Ranking minibinder variants against methyltransferase H

The target is ribosomal RNA large subunit methyltransferase H from Clostridium botulinum. Its binding site is mostly helical, with a hydrophobic patch bordered by charged side chains and a loop. The binder is a 92-residue minibinder. All structures and changes in binding described here are computed, and none has been checked by experiment.

Target sequence: MNISIISVGKIKEKFLKAAIDEYSKRLSKYCKLNIIEVADEKTPDNASLKEENIIKEKEGNLILKHIKDNSFVIALDLKGKSITSEEFSDLIENCRLTGNSTIAFVIGGSLGLSQQVLSRANYKLSFSKMTFPHQLFRVMLLEQVYRAFRILCREPYHK

Starting binder: MEELLEKALNAKEEEIAEILKEIFPKLDDPELYDDAVGLVIFGLFKSDFLEAKDDLEKKAKIKAQAINFFENPESMKDEEMRERLKNWFKKQ

A model of the two together, with the target as the first chain:
């Protein structure tokens, strides 16, 4: 199974990189993981809604270029479905069983995801009703993906 | 885990990455997993908080997000540990 994490912005902090590297190593046992960072656009102070939409669309176009044609696209969106870790593990397993060999998770910038990306998404996922610092979302996603594979591989744990 | 909790609570900004690496092996233990994840998340919040330095508005936002995360009983199994991590932010 191939999993792509496509995110707006680059992580530079050593502690964030350490957490990402650790989960990437752990995930290498379960999937072929690809982490893709696309350029973020500078948002002017006091940007109008029109200016914000232009920025979101530009970031969204960069995201869309990295999505392989037969990918199951999961958008991280505050208005998405909030599910348990067990339900998330079932979602991943269902993608594999229904012939989707690639899952693409997409994380927008500070302004969120463009309508074009949301329209491409096959599923909209919400981790929490709360907002997290944007850079932490990437680590939180990797932890939840790792937890999902542990649930799937620990099948006797539920039996 | 008590030793790792004390290290995380007392960590200076530059120490957090190494303390996270000490926590990572606990992710292998199913009984410690959720509490180890909680300590990793605490380290990430604390590092963002300390890096904000003089940006009081950013610090206040990070503090509120961390307190809200650790108020959730599902964030960690060990309620005493969870409460201590939450209280670290409340004292800031």
């Amino acid at each position: 199974m191939n999993i792509s994490i496509i995110s707006v912005g680059k992580i530079k902090e050593k502690f964030l990189k350490a957490a990402i590297d650790e989960y990437s190593k752990r995930l290498s046992k379960y999937c072929k993981l690809n982490i893709i960072e696309v350029a973020d656009e500078k948002t002017p102070d006091n940007a109008s809604l029109k200016e914000e939409n232009i920025i979101k669309e530009k970031e969204g176009n960069l995201i869309l270029k990295h999505i392989k044609d037969n990918s199951f696209v999961i958008a991280l969106d505050l208005k998405g479905k909030s599910i348990t870790s067990e339900e998330f593990s079932d979602l991943i397993e269902n993608c594999r069983l229904t012939g989707n060999s690639t899952i693409a998770f997409v994380i927008g910038g500070s302004l969120g995801l463009s309508q074009q990306v949301l329209s491409r998404a096959n599923y909209k996922l919400s981790f929490s009703k709360m907002t997290f610092p944007h850079q932490l979302f990437r680590v939180m996603l990797l932890e939840q993906v790792y937890r999902a594979f542990r649930i799937l591989c620990r099948e006797p744990y539920h039996k | 885990m008590e030793e790792l909790l004390e290290k995380a609570l007392n960590a200076k900004e530059e120490e957090i990455a190494e303390i996270l690496k000490e926590i990572f092996p606990k992710l292998d233990d199913p009984e410690l997993y959720d509490d180890a994840v909680g300590l990793v998340i605490f380290g990430l919040f604390k590092s963002d908080f300390l890096e904000a330095k003089d940006d009081l508005e950013k610090k206040a936002k990070i503090k509120a997000q961390a307190i809200n995360f650790f108020e959730n009983p599902e964030s960690m199994k060990d309620e005493e540990m969870r409460e201590r991590l939450k209280n670290w932010f409340k004292k800031q």

Each trial mutates the incumbent, the best binder so far.

Does F24L affect binding? In helix 2, binder Phe24 rests against target Ala18, Ala19 and Glu22, and its backbone hydrogen-bonds to target Arg26. It seems to matter: predicted binding weakens sharply, and the mutation is dropped. No reliable bound arrangement emerges. Leucine probably cannot cover as much of the target helix as the broad ring does.

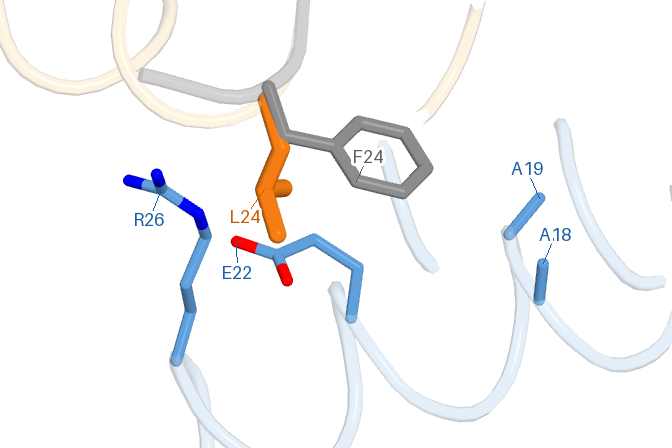
F24L overlaid on the incumbent's pose, with the old side chain gray, the new one orange, and target Ala18, Ala19, Glu22 and Arg26 blue. Each close-up shows one of several predicted models, with close polar atoms joined by dashes; a bond that most other predictions lack is treated as absent in the text.

Should L27I with E51K count as a gain-of-binding variant? Binder Leu27 in helix 2 contacts target Tyr23 and Arg26, while binder Glu51 in helix 3 lies near target Glu13. No, the pair is predicted to lose much binding and is discarded. The binder's placement becomes uncertain, and neither mutation can be blamed alone.

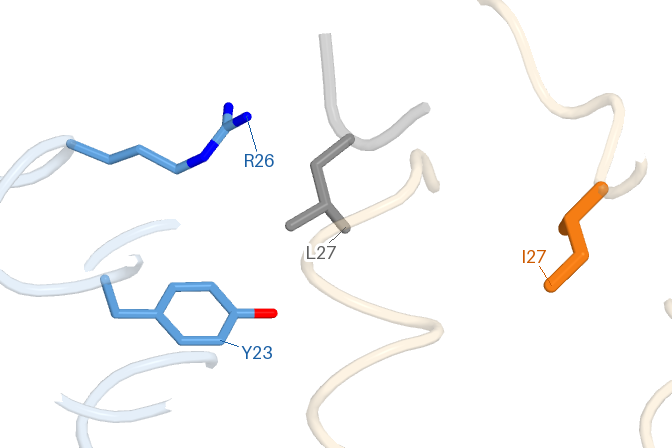
L27I overlaid on the incumbent's pose beside target Tyr23 and Arg26.

Does E51H make the binder bind better? Binder Glu51 holds its negative charge close to that of target Glu13. Yes, predicted binding rises greatly, and this variant becomes the incumbent. Histidine only grazes that target glutamate, so relief of charge repulsion is the likely benefit. Lysine would also remove the repulsion, but its earlier pairing with L27I obscures its effect.

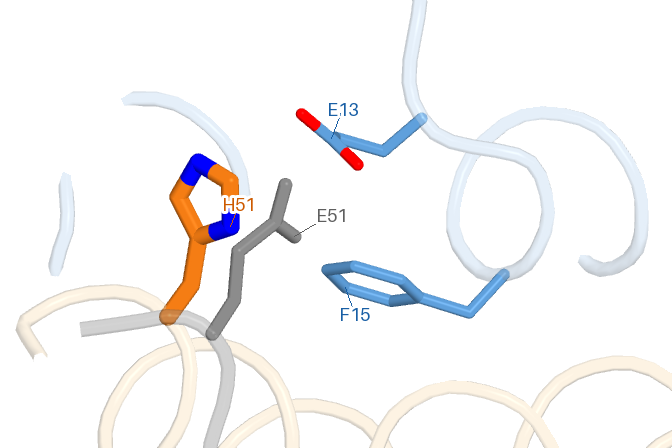
E51H with target Glu13 and Phe15.

S47G: keep or toss? Binder Ser47, in helix 3, sits against target Phe15. Toss it in this trial, as modelled binding is far worse. The complex has no dependable geometry. Glycine removes the side chain and makes helices more flexible, which this incumbent may tolerate poorly.

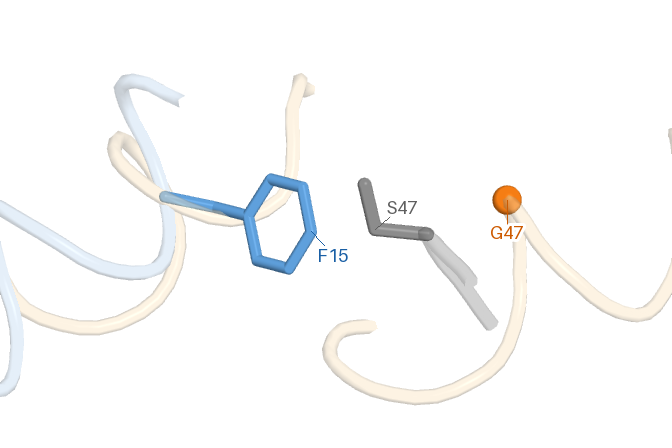
S47G overlaid on the incumbent's pose beside target Phe15.

What do L44H and F69D together do to the strength of the complex? Binder Leu44 in helix 3 nestles among target Phe15, Leu136 and Val139, and binder Phe69 in helix 4 meets target Phe132. They weaken it greatly in the prediction, so the incumbent stays. The variant cannot be placed reliably. Both mutations bring polar groups to hydrophobic surfaces, a plausible cost, though their shares are unknown.

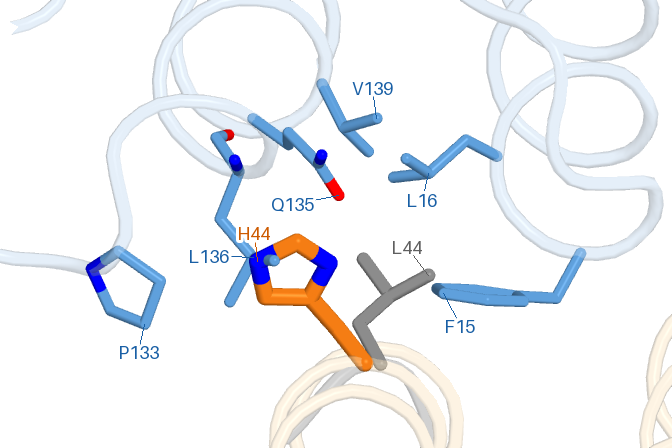
L44H overlaid on the incumbent's pose near target Phe15, Leu16, Leu136 and Val139.

Do F24D and L27K weaken or strengthen the binder's grip? Binder Phe24 and Leu27 together cover target Ala18, Ala19, Glu22, Tyr23 and Arg26. The computed grip is much weaker, and both are rejected. No convincing complex remains. Besides sacrificing hydrophobic packing, the pair may put aspartate near target Glu22 and lysine near target Arg26, each facing a like charge.

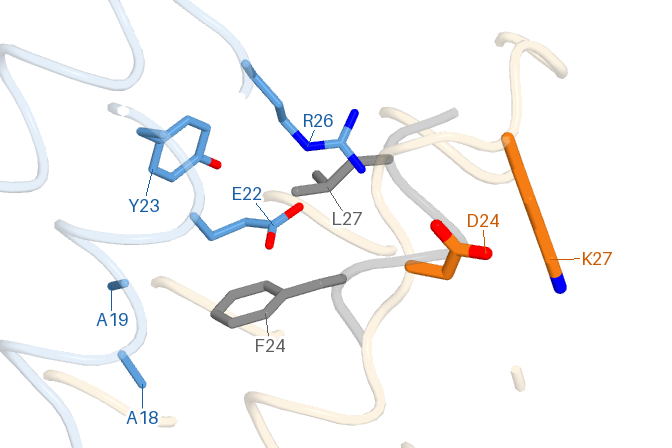
F24D and L27K overlaid on the incumbent's pose along target Ala18, Ala19, Glu22, Tyr23 and Arg26.

Does K21G affect how the binder binds? Binder Lys21, in helix 2, only brushes target Ala18. Apparently so: predicted binding falls steeply, and lysine stays. Glycine makes no lasting target contact, and binder Ala17 loses its packing against target Phe15. This suggests that glycine loosens or shifts the helix, disturbing a neighbour's contact.

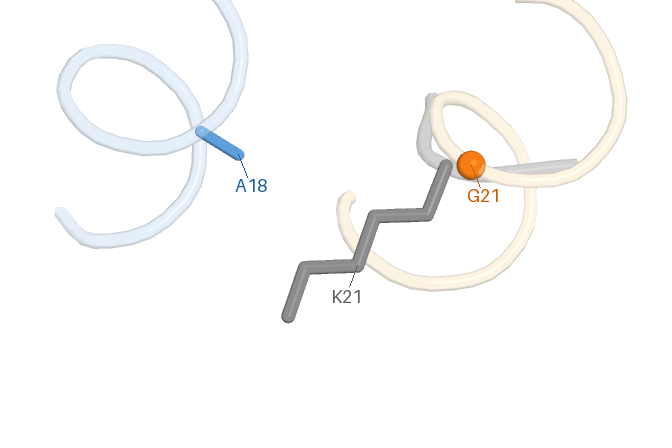
K21G with target Ala18.

Should L44V with H51K be considered a gain in binding? Binder Leu44 touches target Phe15, Leu136 and Val139, while binder His51 scarcely reaches target Glu13. No, a large loss is predicted, and neither is kept. How the variant would dock is unclear. Valine is shorter and less suited to a helix than leucine, but the lysine may also contribute.

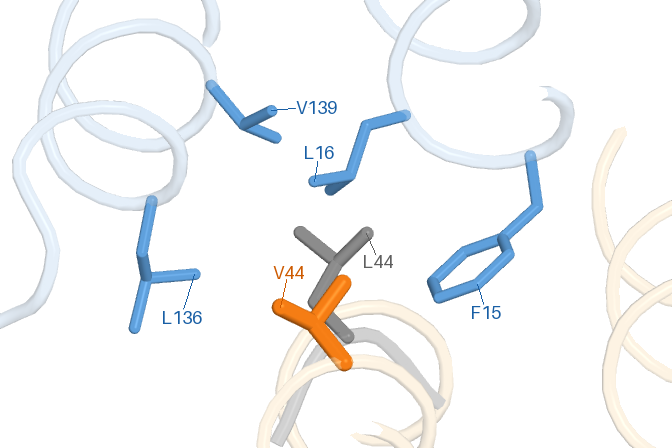
L44V with target Phe15, Leu16, Leu136 and Val139.

Does Y33L make for better binding? Binder Tyr33, in helix 3, hydrogen-bonds to target Glu143 and lies against target Tyr146, Arg147 and Arg150. No, the variant is expected to bind far worse and is set aside. Its contacts are too uncertain to read. Leucine lacks both the hydroxyl and the ring, and either loss could matter.

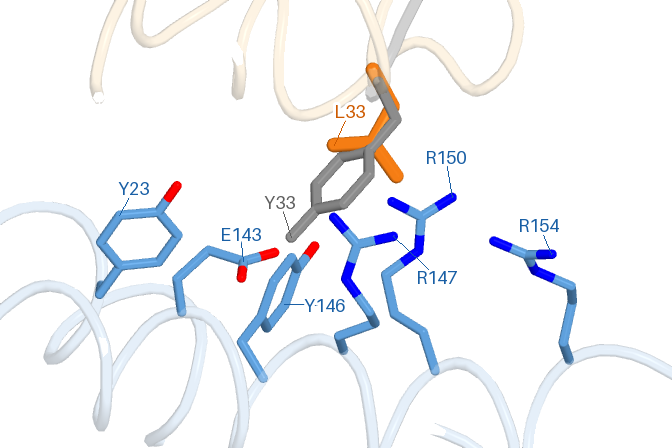
Y33L overlaid on the incumbent's pose near target Glu143, Tyr146, Arg147 and Arg150.

Is D48L one to keep or toss? Binder Asp48, in helix 3, makes only glancing contact with target Phe15, Pro133 and Leu136. Keep it: predicted binding improves, and it joins E51H in the incumbent. Leucine settles against those same residues and target Gln135. A nonpolar side chain probably suits this largely hydrophobic patch better than a carboxylate, which is costly to pull out of water.

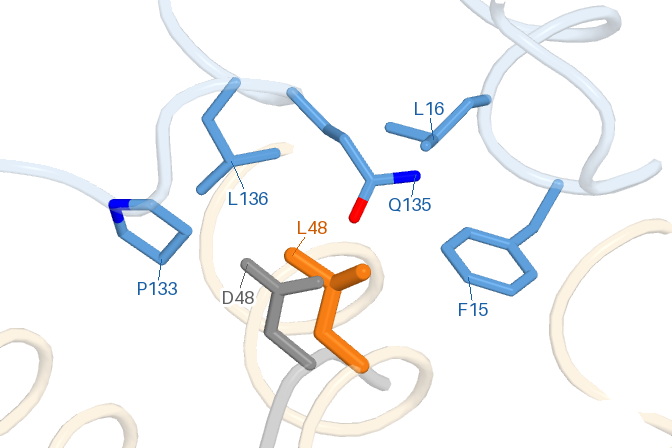
D48L with target Phe15, Pro133, Gln135 and Leu136.

What do I41M and S47G do to the complex's strength? In the incumbent, binder Ile41 in helix 3 hardly reaches target Met140, and binder Ser47 contacts target Phe15. Together they are predicted to strengthen it, and both are carried forward. Binder Met41 now packs against target Met140. Binder Gly47 only skims target Phe15, but the binder's own Glu13 and Ile16 gain contact with that ring.

Methionine's reach may help, and glycine may let the helices settle differently around the ring. Since S47G alone fares badly before D48L is present, its effect may depend on its neighbours. Neither mutation is tested alone on this incumbent, so the credit belongs to the pair.

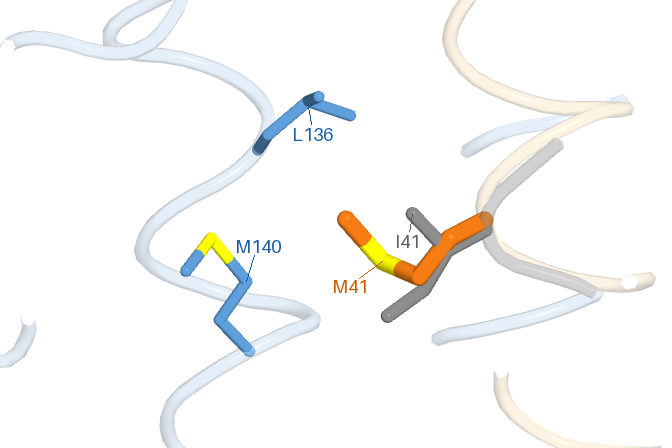
I41M with target Leu136 and Met140.

Would D28S loosen or tighten the grip? Binder Asp28, in the loop after helix 2, forms a salt bridge with target Arg26. Neither: the computed grip is essentially unchanged, and the incumbent stays. Serine hydrogen-bonds to the same arginine, which may make up for the lost charge pairing.

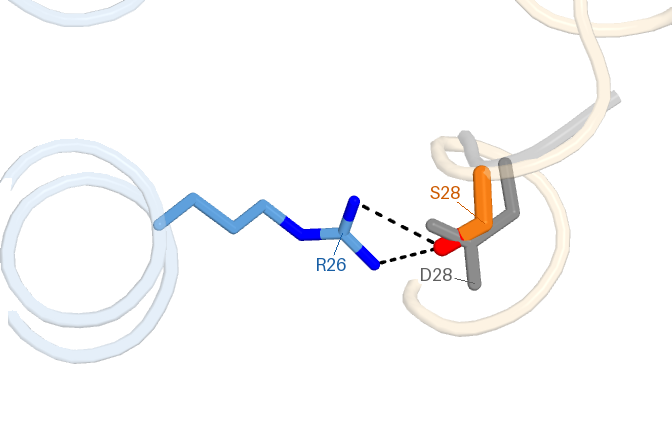
D28S with target Arg26.

Does K61A have an effect on binding? Binder Lys61, in helix 4, has no consistent contact with the target. It does not appear to, as predicted binding is similar, and the mutation is not adopted. Alanine also stays clear of the target. Binder Gln65 loses a hydrogen bond to target Thr131, suggesting that this bond is dispensable.

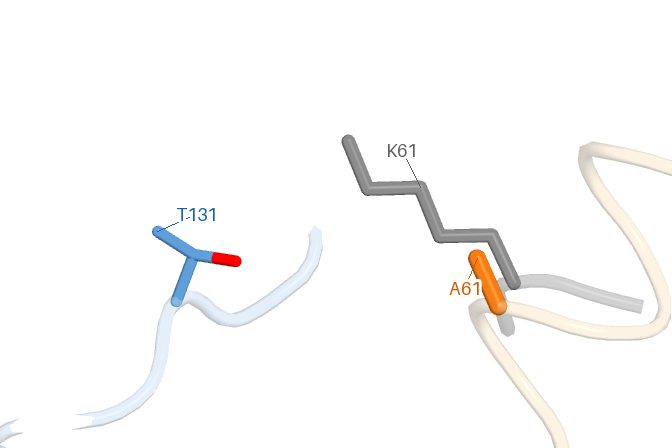
K61A with target Thr131.

Should I16F count as a gain-of-binding variant? Binder Ile16, in helix 2, leans on target Phe15. No, the predicted effect is neutral, and isoleucine remains. Phenylalanine meets the same ring, so the added bulk seems to offer little that isoleucine does not already supply.

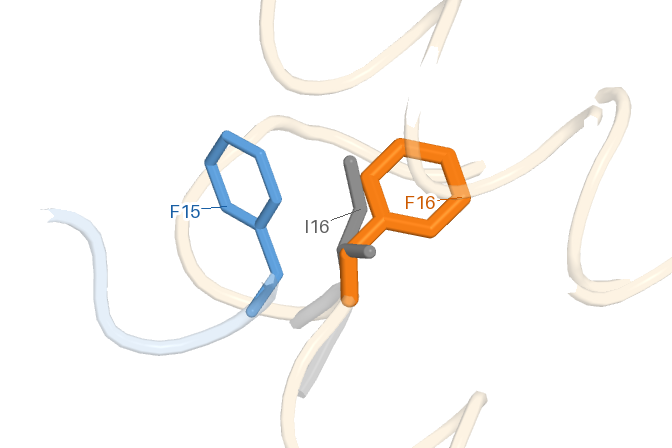
I16F with target Phe15.

Does D34A help the binder bind better? Binder Asp34, in helix 3, forms a salt bridge with target Arg147. No, modelled binding stays about the same, and the incumbent holds. Alanine has no stable target contact, while binder Pro30 gains one with target Tyr157. That contact may compensate, or the bridge may be worth little.

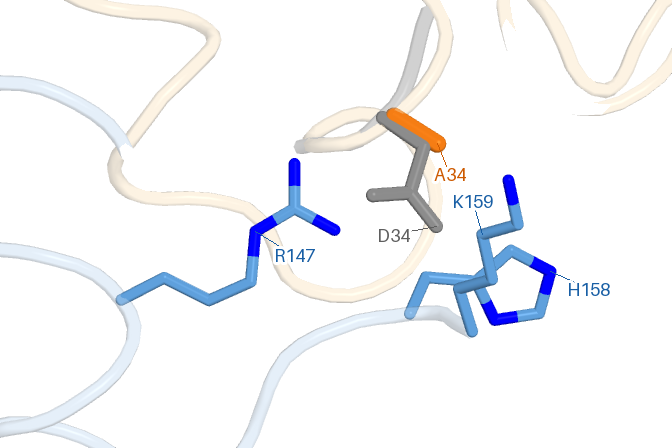
D34A with target Arg147, His158 and Lys159.

I16L: keep or toss? Binder Ile16 again starts against target Phe15. Either would do, since predicted binding hardly changes, and the incumbent is retained. Leucine touches the ring only lightly. Taken with I16F, this suggests that the exact shape of the hydrophobic side chain matters little here.

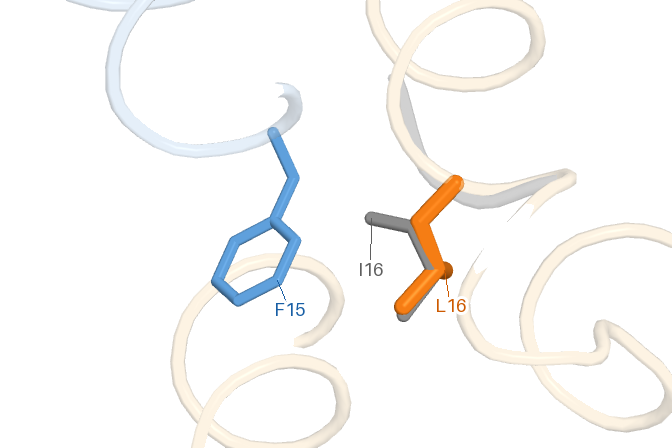
I16L with target Phe15.

The best design overall carries I41M, S47G, D48L and E51H. It is predicted to bind far better than the start, and its interface is modelled with confidence.

Final binder: MEELLEKALNAKEEEIAEILKEIFPKLDDPELYDDAVGLVMFGLFKGLFLHAKDDLEKKAKIKAQAINFFENPESMKDEEMRERLKNWFKKQ

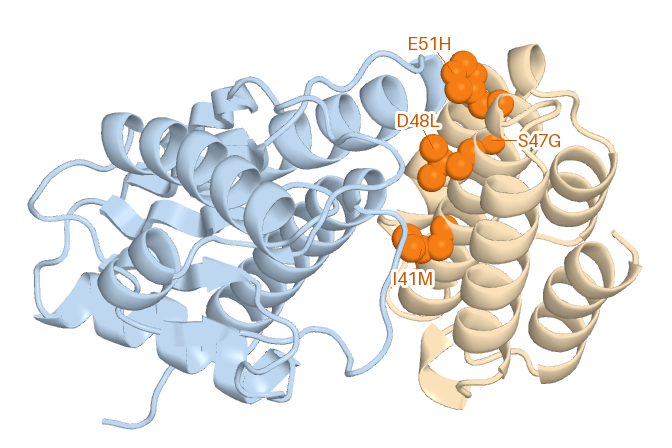
The final complex, with the target pale blue, the binder pale orange and the side chains that differ from the start as orange spheres.

The predictions favor a hydrophobic binder face over target Phe15, Pro133, Leu136, Val139 and Met140. Binder Leu44 and Leu48 supply it, along with Met41, whose benefit is seen only together with Gly47. Binder Phe45 and Phe69 cover target Phe132, though neither is tested alone. Aromatic side chains are favored at binder positions 24 and 33: phenylalanine against target Ala18 and Ala19, and tyrosine reaching target Glu143. Leucine is a poor substitute at both.

Near target Glu13, the predictions prefer histidine to glutamate at binder position 51. Binder position 16 accepts several hydrophobic shapes, and the salt bridges from binder Asp28 and Asp34 can each be given up at little predicted cost. The changes to avoid appear to be shrinking the aromatic anchors, placing charge against the hydrophobic patch and pairing like charges. Glycine in a helix also calls for caution, even where the side chain it replaces has little contact with the target.